Biochemist: This minibinder covers a surface of helices and a short loop on ribonuclease VapC from Alphaproteobacteria.

Target: MTRAEPLFLFDSNSCIYLINGTSLTLAARVEACDEGSIVTSAIAYAEVMIGARRQEVVEQASRLFGIIRPLPFDDAAAISYTSLPFRRGSFDRLIAAHAVSLGLTLVTNNECDFADIPGLRVENWTR

Starting binder: SIEILMEMAKGSALYFFFERLEREQTIARKRGESLAEPLREVISTVKVLASTTKNERKKKLYEESIKFLEEMLKEQ

Computed backbone of the complex, before any changes:
């Protein structure tokens, strides 16, 4: 009752948009969700934290991950990655594979980049 | 003040938007610009959140935030 099962997995850009406060729509949608229903990948966590260290905003980024829990990228996620339609490797494709392996909806503002992945639900919360 | 809003909103996604609003206030003050339009937008959104949430802790946060935001709007 106090913690929901995960439903949504944020990509790196969605995390960054939330940290920067550039979309009230995104923030409102996150606030409307049950606690625990939004997660991210450890891959997205790494990408965001690298940028946060360079820009000296680590505290802000850490605060985000207290709200949106990073999940370990495990062997199930890796197996899902091998099953995606072939493309050049990228952090975005690893994160999408992670969402596939968990059966979660990927939240991104680059929907077209993932249109080739059958069975992956994709939503854009900045619109 | 926005600083009070940010302290109240720790642990909430609204924290990041209030933090940005603080930066926008500094810029607007230097340029002689009003924050009325962004404040109206935020107030409207938070009122919807307050009316639809089933979480009493969040509802209290939203209602208190509306009070501070409405006072800020009056100062514009």
């Amino acid at each position: 009752m106090t913690r929901a099962e995960p439903l949504f997995l944020f990509d790196s850009n969605s995390c960054i948009y939330l940290i920067n406060g550039t979309s009230l729509t995104l923030a409102a949608r996150v606030e409307a969700c049950d606690e625990g229903s939004i997660v991210t990948s450890a891959i997205a966590y790494a990408e965001v934290m690298i940028g946060a260290r360079r820009q000296e905003v680590v505290e802000q980024a850490s605060r985000l991950f207290g709200i949106i829990r990073p999940l370990p990228f495990d062997d199930a996620a890796a197996i899902s990655y091998t099953s995606l339609p072939f493309r050049r490797g990228s952090f975005d494709r690893l994160i999408a594979a992670h969402a596939v392996s968990l059966g979660l909806t990927l939240v991104t503002n680059n929907e077209c980049d993932f249109a080739d992945i059958p069975g992956l639900r994709v939503e854009n919360w900045t619109r | 003040s926005i600083e009070i809003l940010m302290e109240m909103a720790k642990g909430s996604a609204l924290y990041f938007f209030f933090e940005r609003l603080e930066r926008e206030q500094t810029i607007a003050r230097k340029r002689g610009e009003s924050l009325a339009e962004p404040l109206r937008e935020v107030i409207s959104t938070v009122k919807v959140l307050a009316s639809t949430t089933k979480n009493e802790r969040k509802k209290k946060l939203y209602e208190e935030s509306i009070k501070f935001l409405e006072e800020m709007l009056k100062e514009q």

How do they meet?

Structural biologist: Binder helix 2 lies across target L18 to E31 and reaches target Q60, R63 and L64, with helices 3 and 4 alongside. Every structure and binding outcome here is computed, not measured. Only predicted improvements carry forward.

Biochemist: Is the binder mutant L14→A better, worse or a tie?

Structural biologist: A predicted tie. Trimming leucine removes its contact with target E31, and binder S12 and A13 lose hydrogen bonds there. New packing by binder F17 and V48 may compensate.

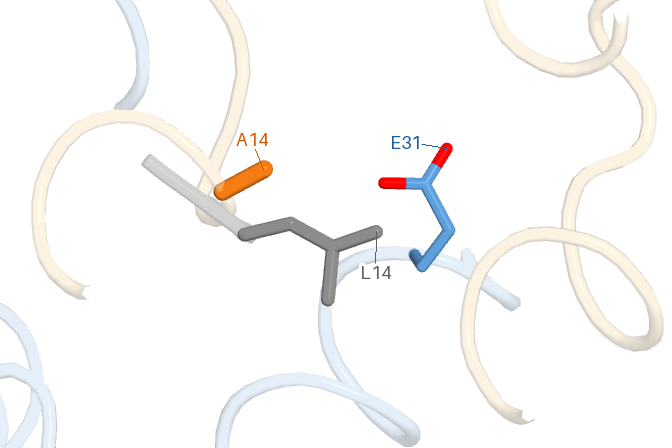
L14→A beside target E31, with the old side chain gray, the new orange and target residues blue. Throughout, dashed lines are the polar contacts of just the one model drawn; only those that persist from model to model count as bonds in the text.

Biochemist: Should Y15→F, F17→R and R20→T together keep, gain or lose binding?

Structural biologist: They are expected to gain, giving a new running best. F15 still touches target R63, while R17 retains only target L24. T20 hydrogen-bonds to the target backbone at N20 as well as G21. No single mutation can take the credit.

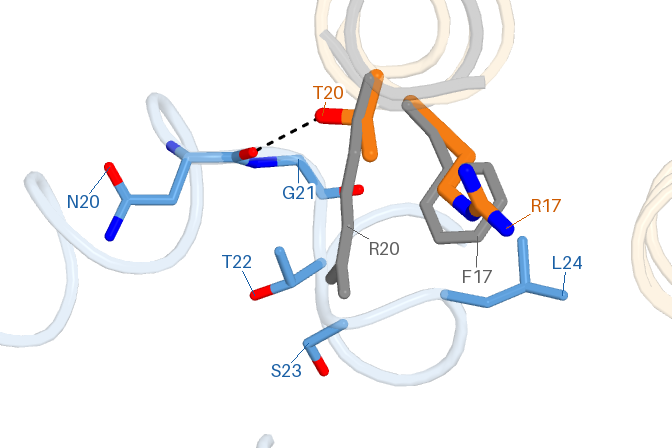
R20→T and F17→R beside target N20 to L24.

Biochemist: True or false: G11→M changes binding very little.

Structural biologist: False; predicted binding deteriorates sharply. This loop glycine only grazes target I67, and the mutant cannot be placed reliably. The loop may need glycine's small size or backbone freedom.

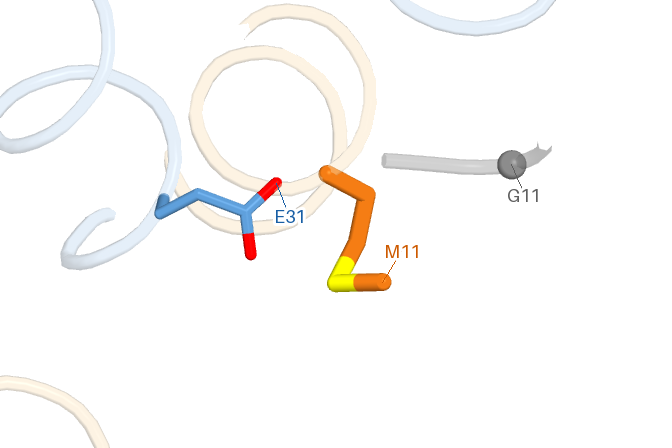
G11→M near target E31.

Biochemist: Suppose E19→R is present. Is the binder poorer?

Structural biologist: No, it is predicted to be better, and becomes the running best. A hydrogen bond to target Q60 gives way to packing. Binder K10 gains a backbone hydrogen bond to target R63, while binder R23 loses its bond to target N20. These exchanges don't clearly explain the gain.

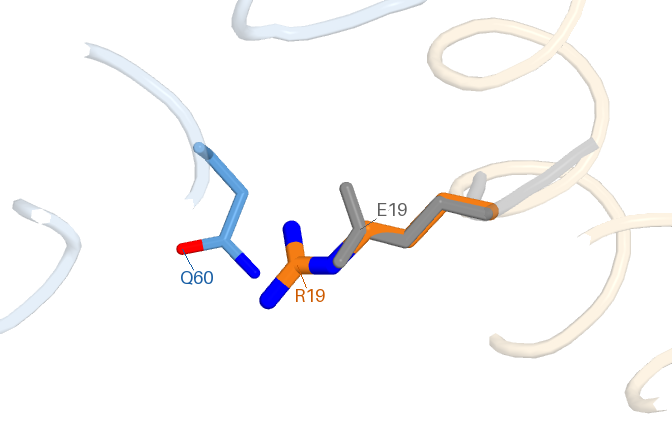
E19→R beside target Q60.

Biochemist: Better, worse or a tie for R17→I?

Structural biologist: Better in the prediction, so it carries forward. Arginine touches only target L24, whereas isoleucine meets L24, A27, A28 and E31. A compact hydrophobic side chain probably fits this helical face more snugly. Binder L14 and R19 also gain hydrogen bonds.

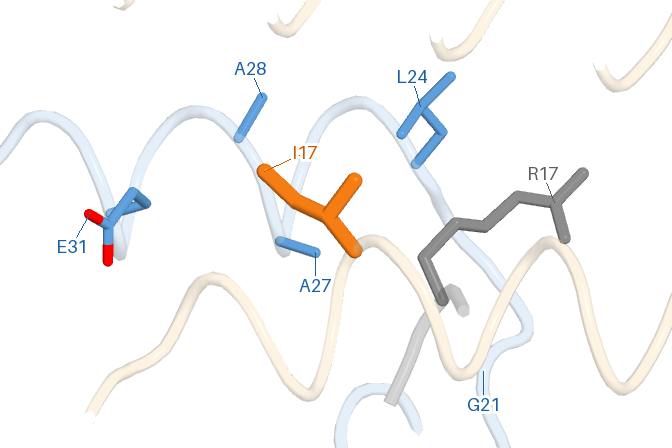
R17→I among target L24, A27, A28 and E31.

Biochemist: What is expected of T20→K, R23→L and T45→Q together?

Structural biologist: A predicted loss of binding. K20 keeps target G21 but loses L24, and L23 gives up arginine's packing against target G21 and T22, although Q45 adds target A28. Poorer coverage of the target loop may be responsible, but the mutations aren't separated.

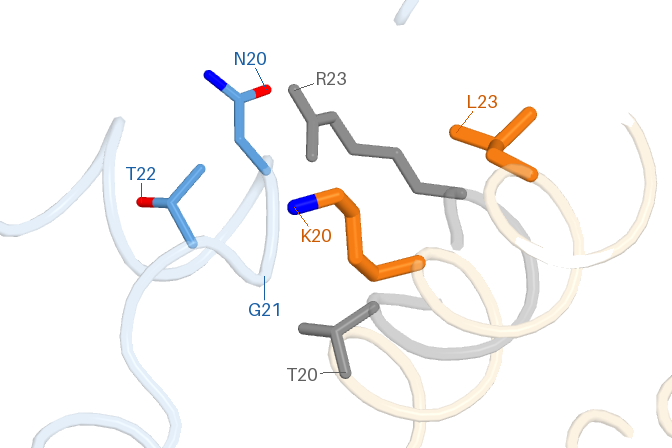
T20→K and R23→L beside target N20, G21 and T22.

Biochemist: True or false: K10→Y makes little difference.

Structural biologist: True, as modelled. Tyrosine rests against target R63, which lysine only brushes, but the added contact brings no clear benefit.

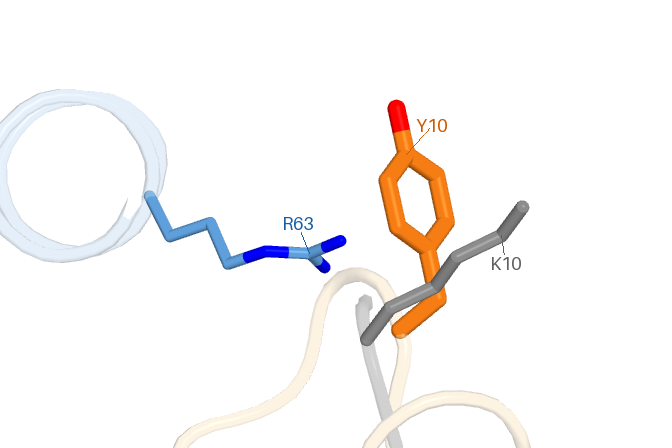
K10→Y beside target R63.

Biochemist: Would R19→W make a poorer binder?

Structural biologist: No, one predicted to be about as good. Tryptophan keeps the hydrogen bond to the backbone of target I19, loses that to N20 and adds packing against Q60. Both side chains are large hydrogen-bond donors, which may let either serve.

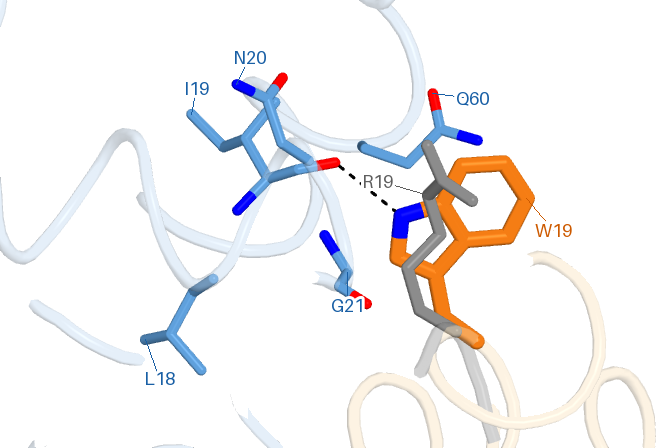
R19→W beside target I19, N20, G21 and Q60.

Biochemist: How would you tag T20→W: better, worse or a tie?

Structural biologist: A computed tie. The ring adds target S23 to threonine's contacts with G21 and L24, but binder R19 and R23 lose their packing against target G21, perhaps cancelling the benefit.

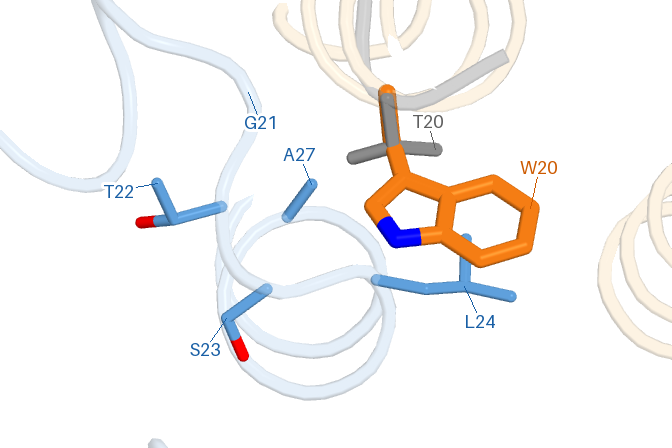
T20→W beside target G21, S23 and L24.

Biochemist: Does Y62→Q keep, gain or lose binding?

Structural biologist: It is expected to keep it. Glutamine preserves the hydrogen bond to target E31, though the ring's packing and the salt bridge from binder K58 disappear. The ring seems dispensable.

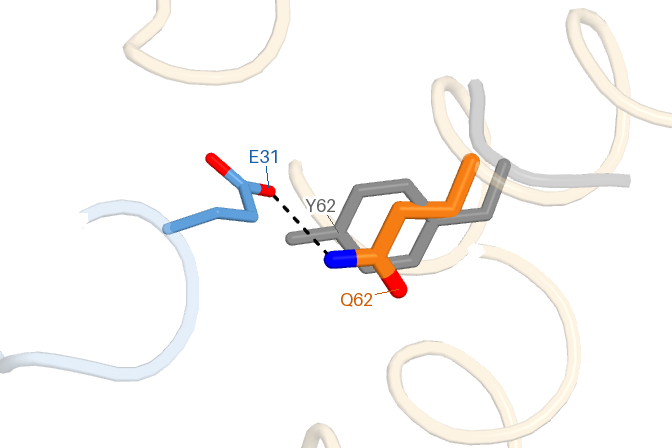
Y62→Q beside target E31.

Biochemist: Is it true that T20→H hardly changes binding?

Structural biologist: True, by prediction. Histidine still touches target G21 and L24 and adds a hydrogen bond to the G21 backbone, while binder I17 and R19 shed some packing.

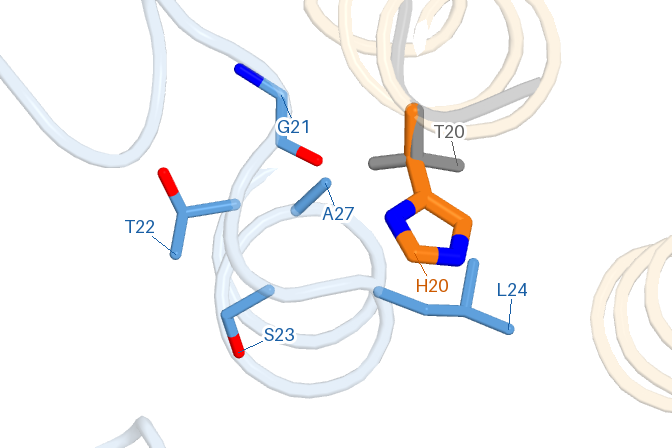
T20→H beside target G21 to L24.

Biochemist: Suppose the binder carries R40→K. Is it poorer?

Structural biologist: No, predicted binding is about the same. Neither side chain makes lasting contact with the target from this helix 3 position, and the charge is conserved.

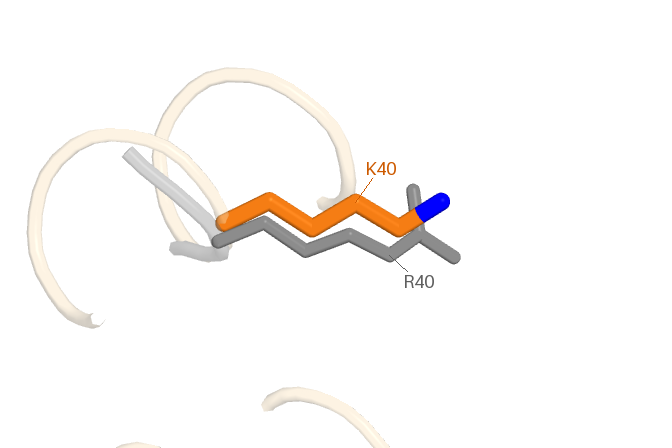
R40→K, with no target residue near enough to draw.

Biochemist: Is the mutant with L14→R, R23→K and V42→I better, worse or tied?

Structural biologist: Predicted to be far worse. In the running best, L14's backbone bonds to target E31, R23 lies against target G21 and T22, and V42 touches target L24. The mutant has no dependable bound arrangement, so the cause remains unresolved.

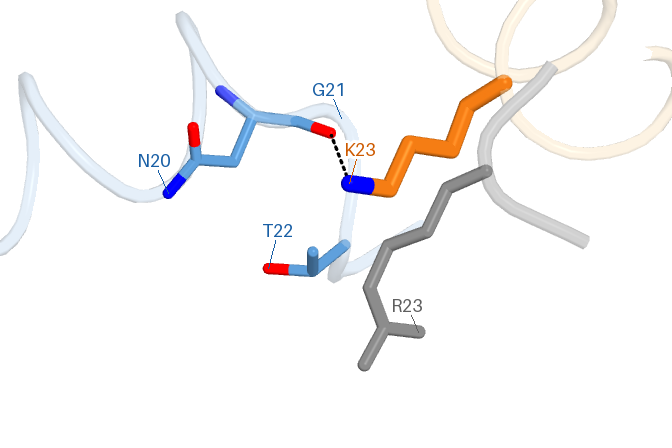
R23→K beside target N20, G21 and T22.

Biochemist: Should A13→R keep, gain or lose binding?

Structural biologist: Keep it, according to the prediction. Arginine retains alanine's contacts with target V30 and E31, reaches I67 and forms a salt bridge with E35. Binder F15 and F16 lose some packing, however, which may offset those additions.

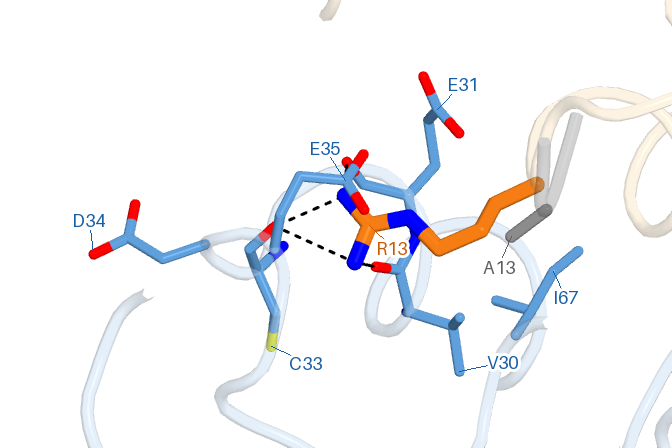
A13→R among target V30, E31, E35 and I67.

Biochemist: True or false: L14→P changes little.

Structural biologist: False; modelled binding falls steeply, with no trustworthy placement. Leucine's backbone hydrogen-bonds to target E31. Since alanine is tolerated in the starting design, the trouble is probably proline's missing amide hydrogen or its strain on the helix.

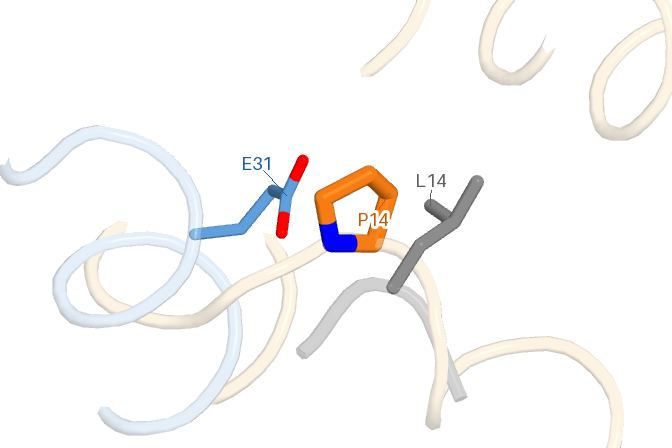
L14→P beside target E31.

Biochemist: With F16→K, R23→Q and V42→F, would the binder be poorer?

Structural biologist: Yes, much poorer in the prediction, and its position is uncertain. F16 normally nestles among target L18, I19, R63 and L64. Lysine plausibly suits that largely hydrophobic patch badly, but changing R23 at the target loop and V42 beside target L24 may also matter.

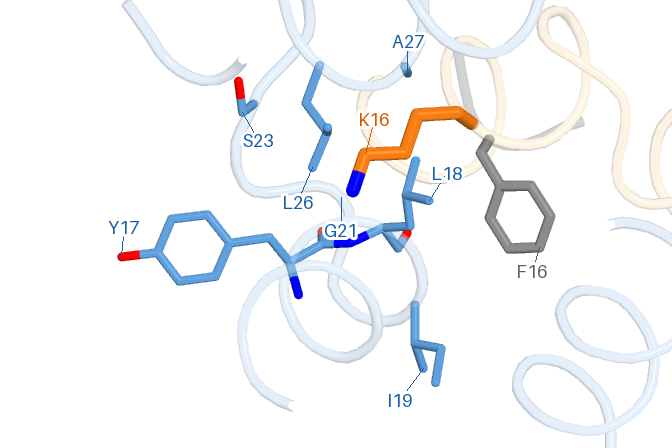
F16→K near target L18 and I19.

Biochemist: And A13→P: better, worse or a tie?

Structural biologist: A predicted tie. Proline loses the backbone hydrogen bond to target E31 but still touches V30 and E31, adding I67. Position 13 begins helix 2, where proline is generally easier to accommodate.

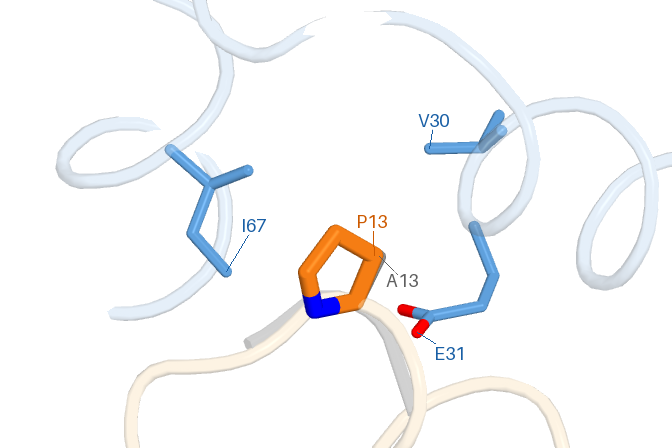
A13→P beside target V30, E31 and I67.

Biochemist: Which design ranks highest overall?

Structural biologist: The one carrying Y15→F, F17→I, E19→R and R20→T, predicted to bind far better than the start.

Its sequence: SIEILMEMAKGSALFFIFRTLEREQTIARKRGESLAEPLREVISTVKVLASTTKNERKKKLYEESIKFLEEMLKEQ

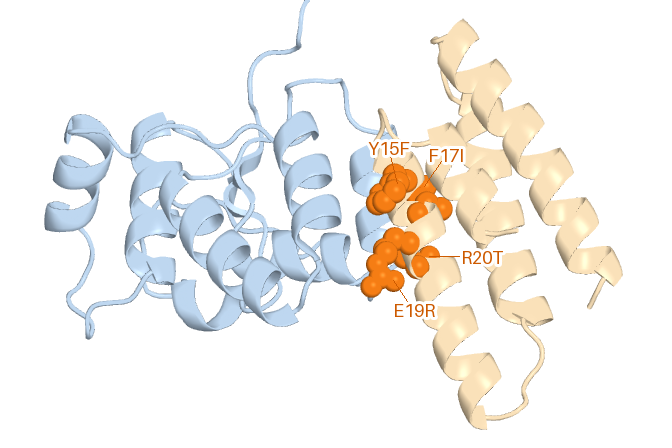
The whole final complex, with the target pale blue, the binder pale orange and side chains differing from the start as orange spheres.

Biochemist: What does this target want from a binder?

Structural biologist: The predictions favor a hydrophobic center on binder helix 2: isoleucine at 17 against target L24, A27 and A28, with F16 against target L18, I19 and L64, and F15 beside target R63. At binder position 19, they favor a large hydrogen-bond donor, arginine or tryptophan, that reaches the target backbone.

Target E31 is held by the backbone of binder residues 13 and 14 and by binder K58 and Y62, though not every bond is essential. Binder position 13 accepts alanine, arginine or proline, 20 accepts threonine, histidine or tryptophan, and 62 accepts glutamine. Extra contacts at 10, 13 or 20 bring no clear predicted gain.

The predictions disfavor methionine at binder position 11 and proline at 14. Less certainly, because the evidence comes from combined mutations, they argue against placing a charge at 16 or replacing binder R23.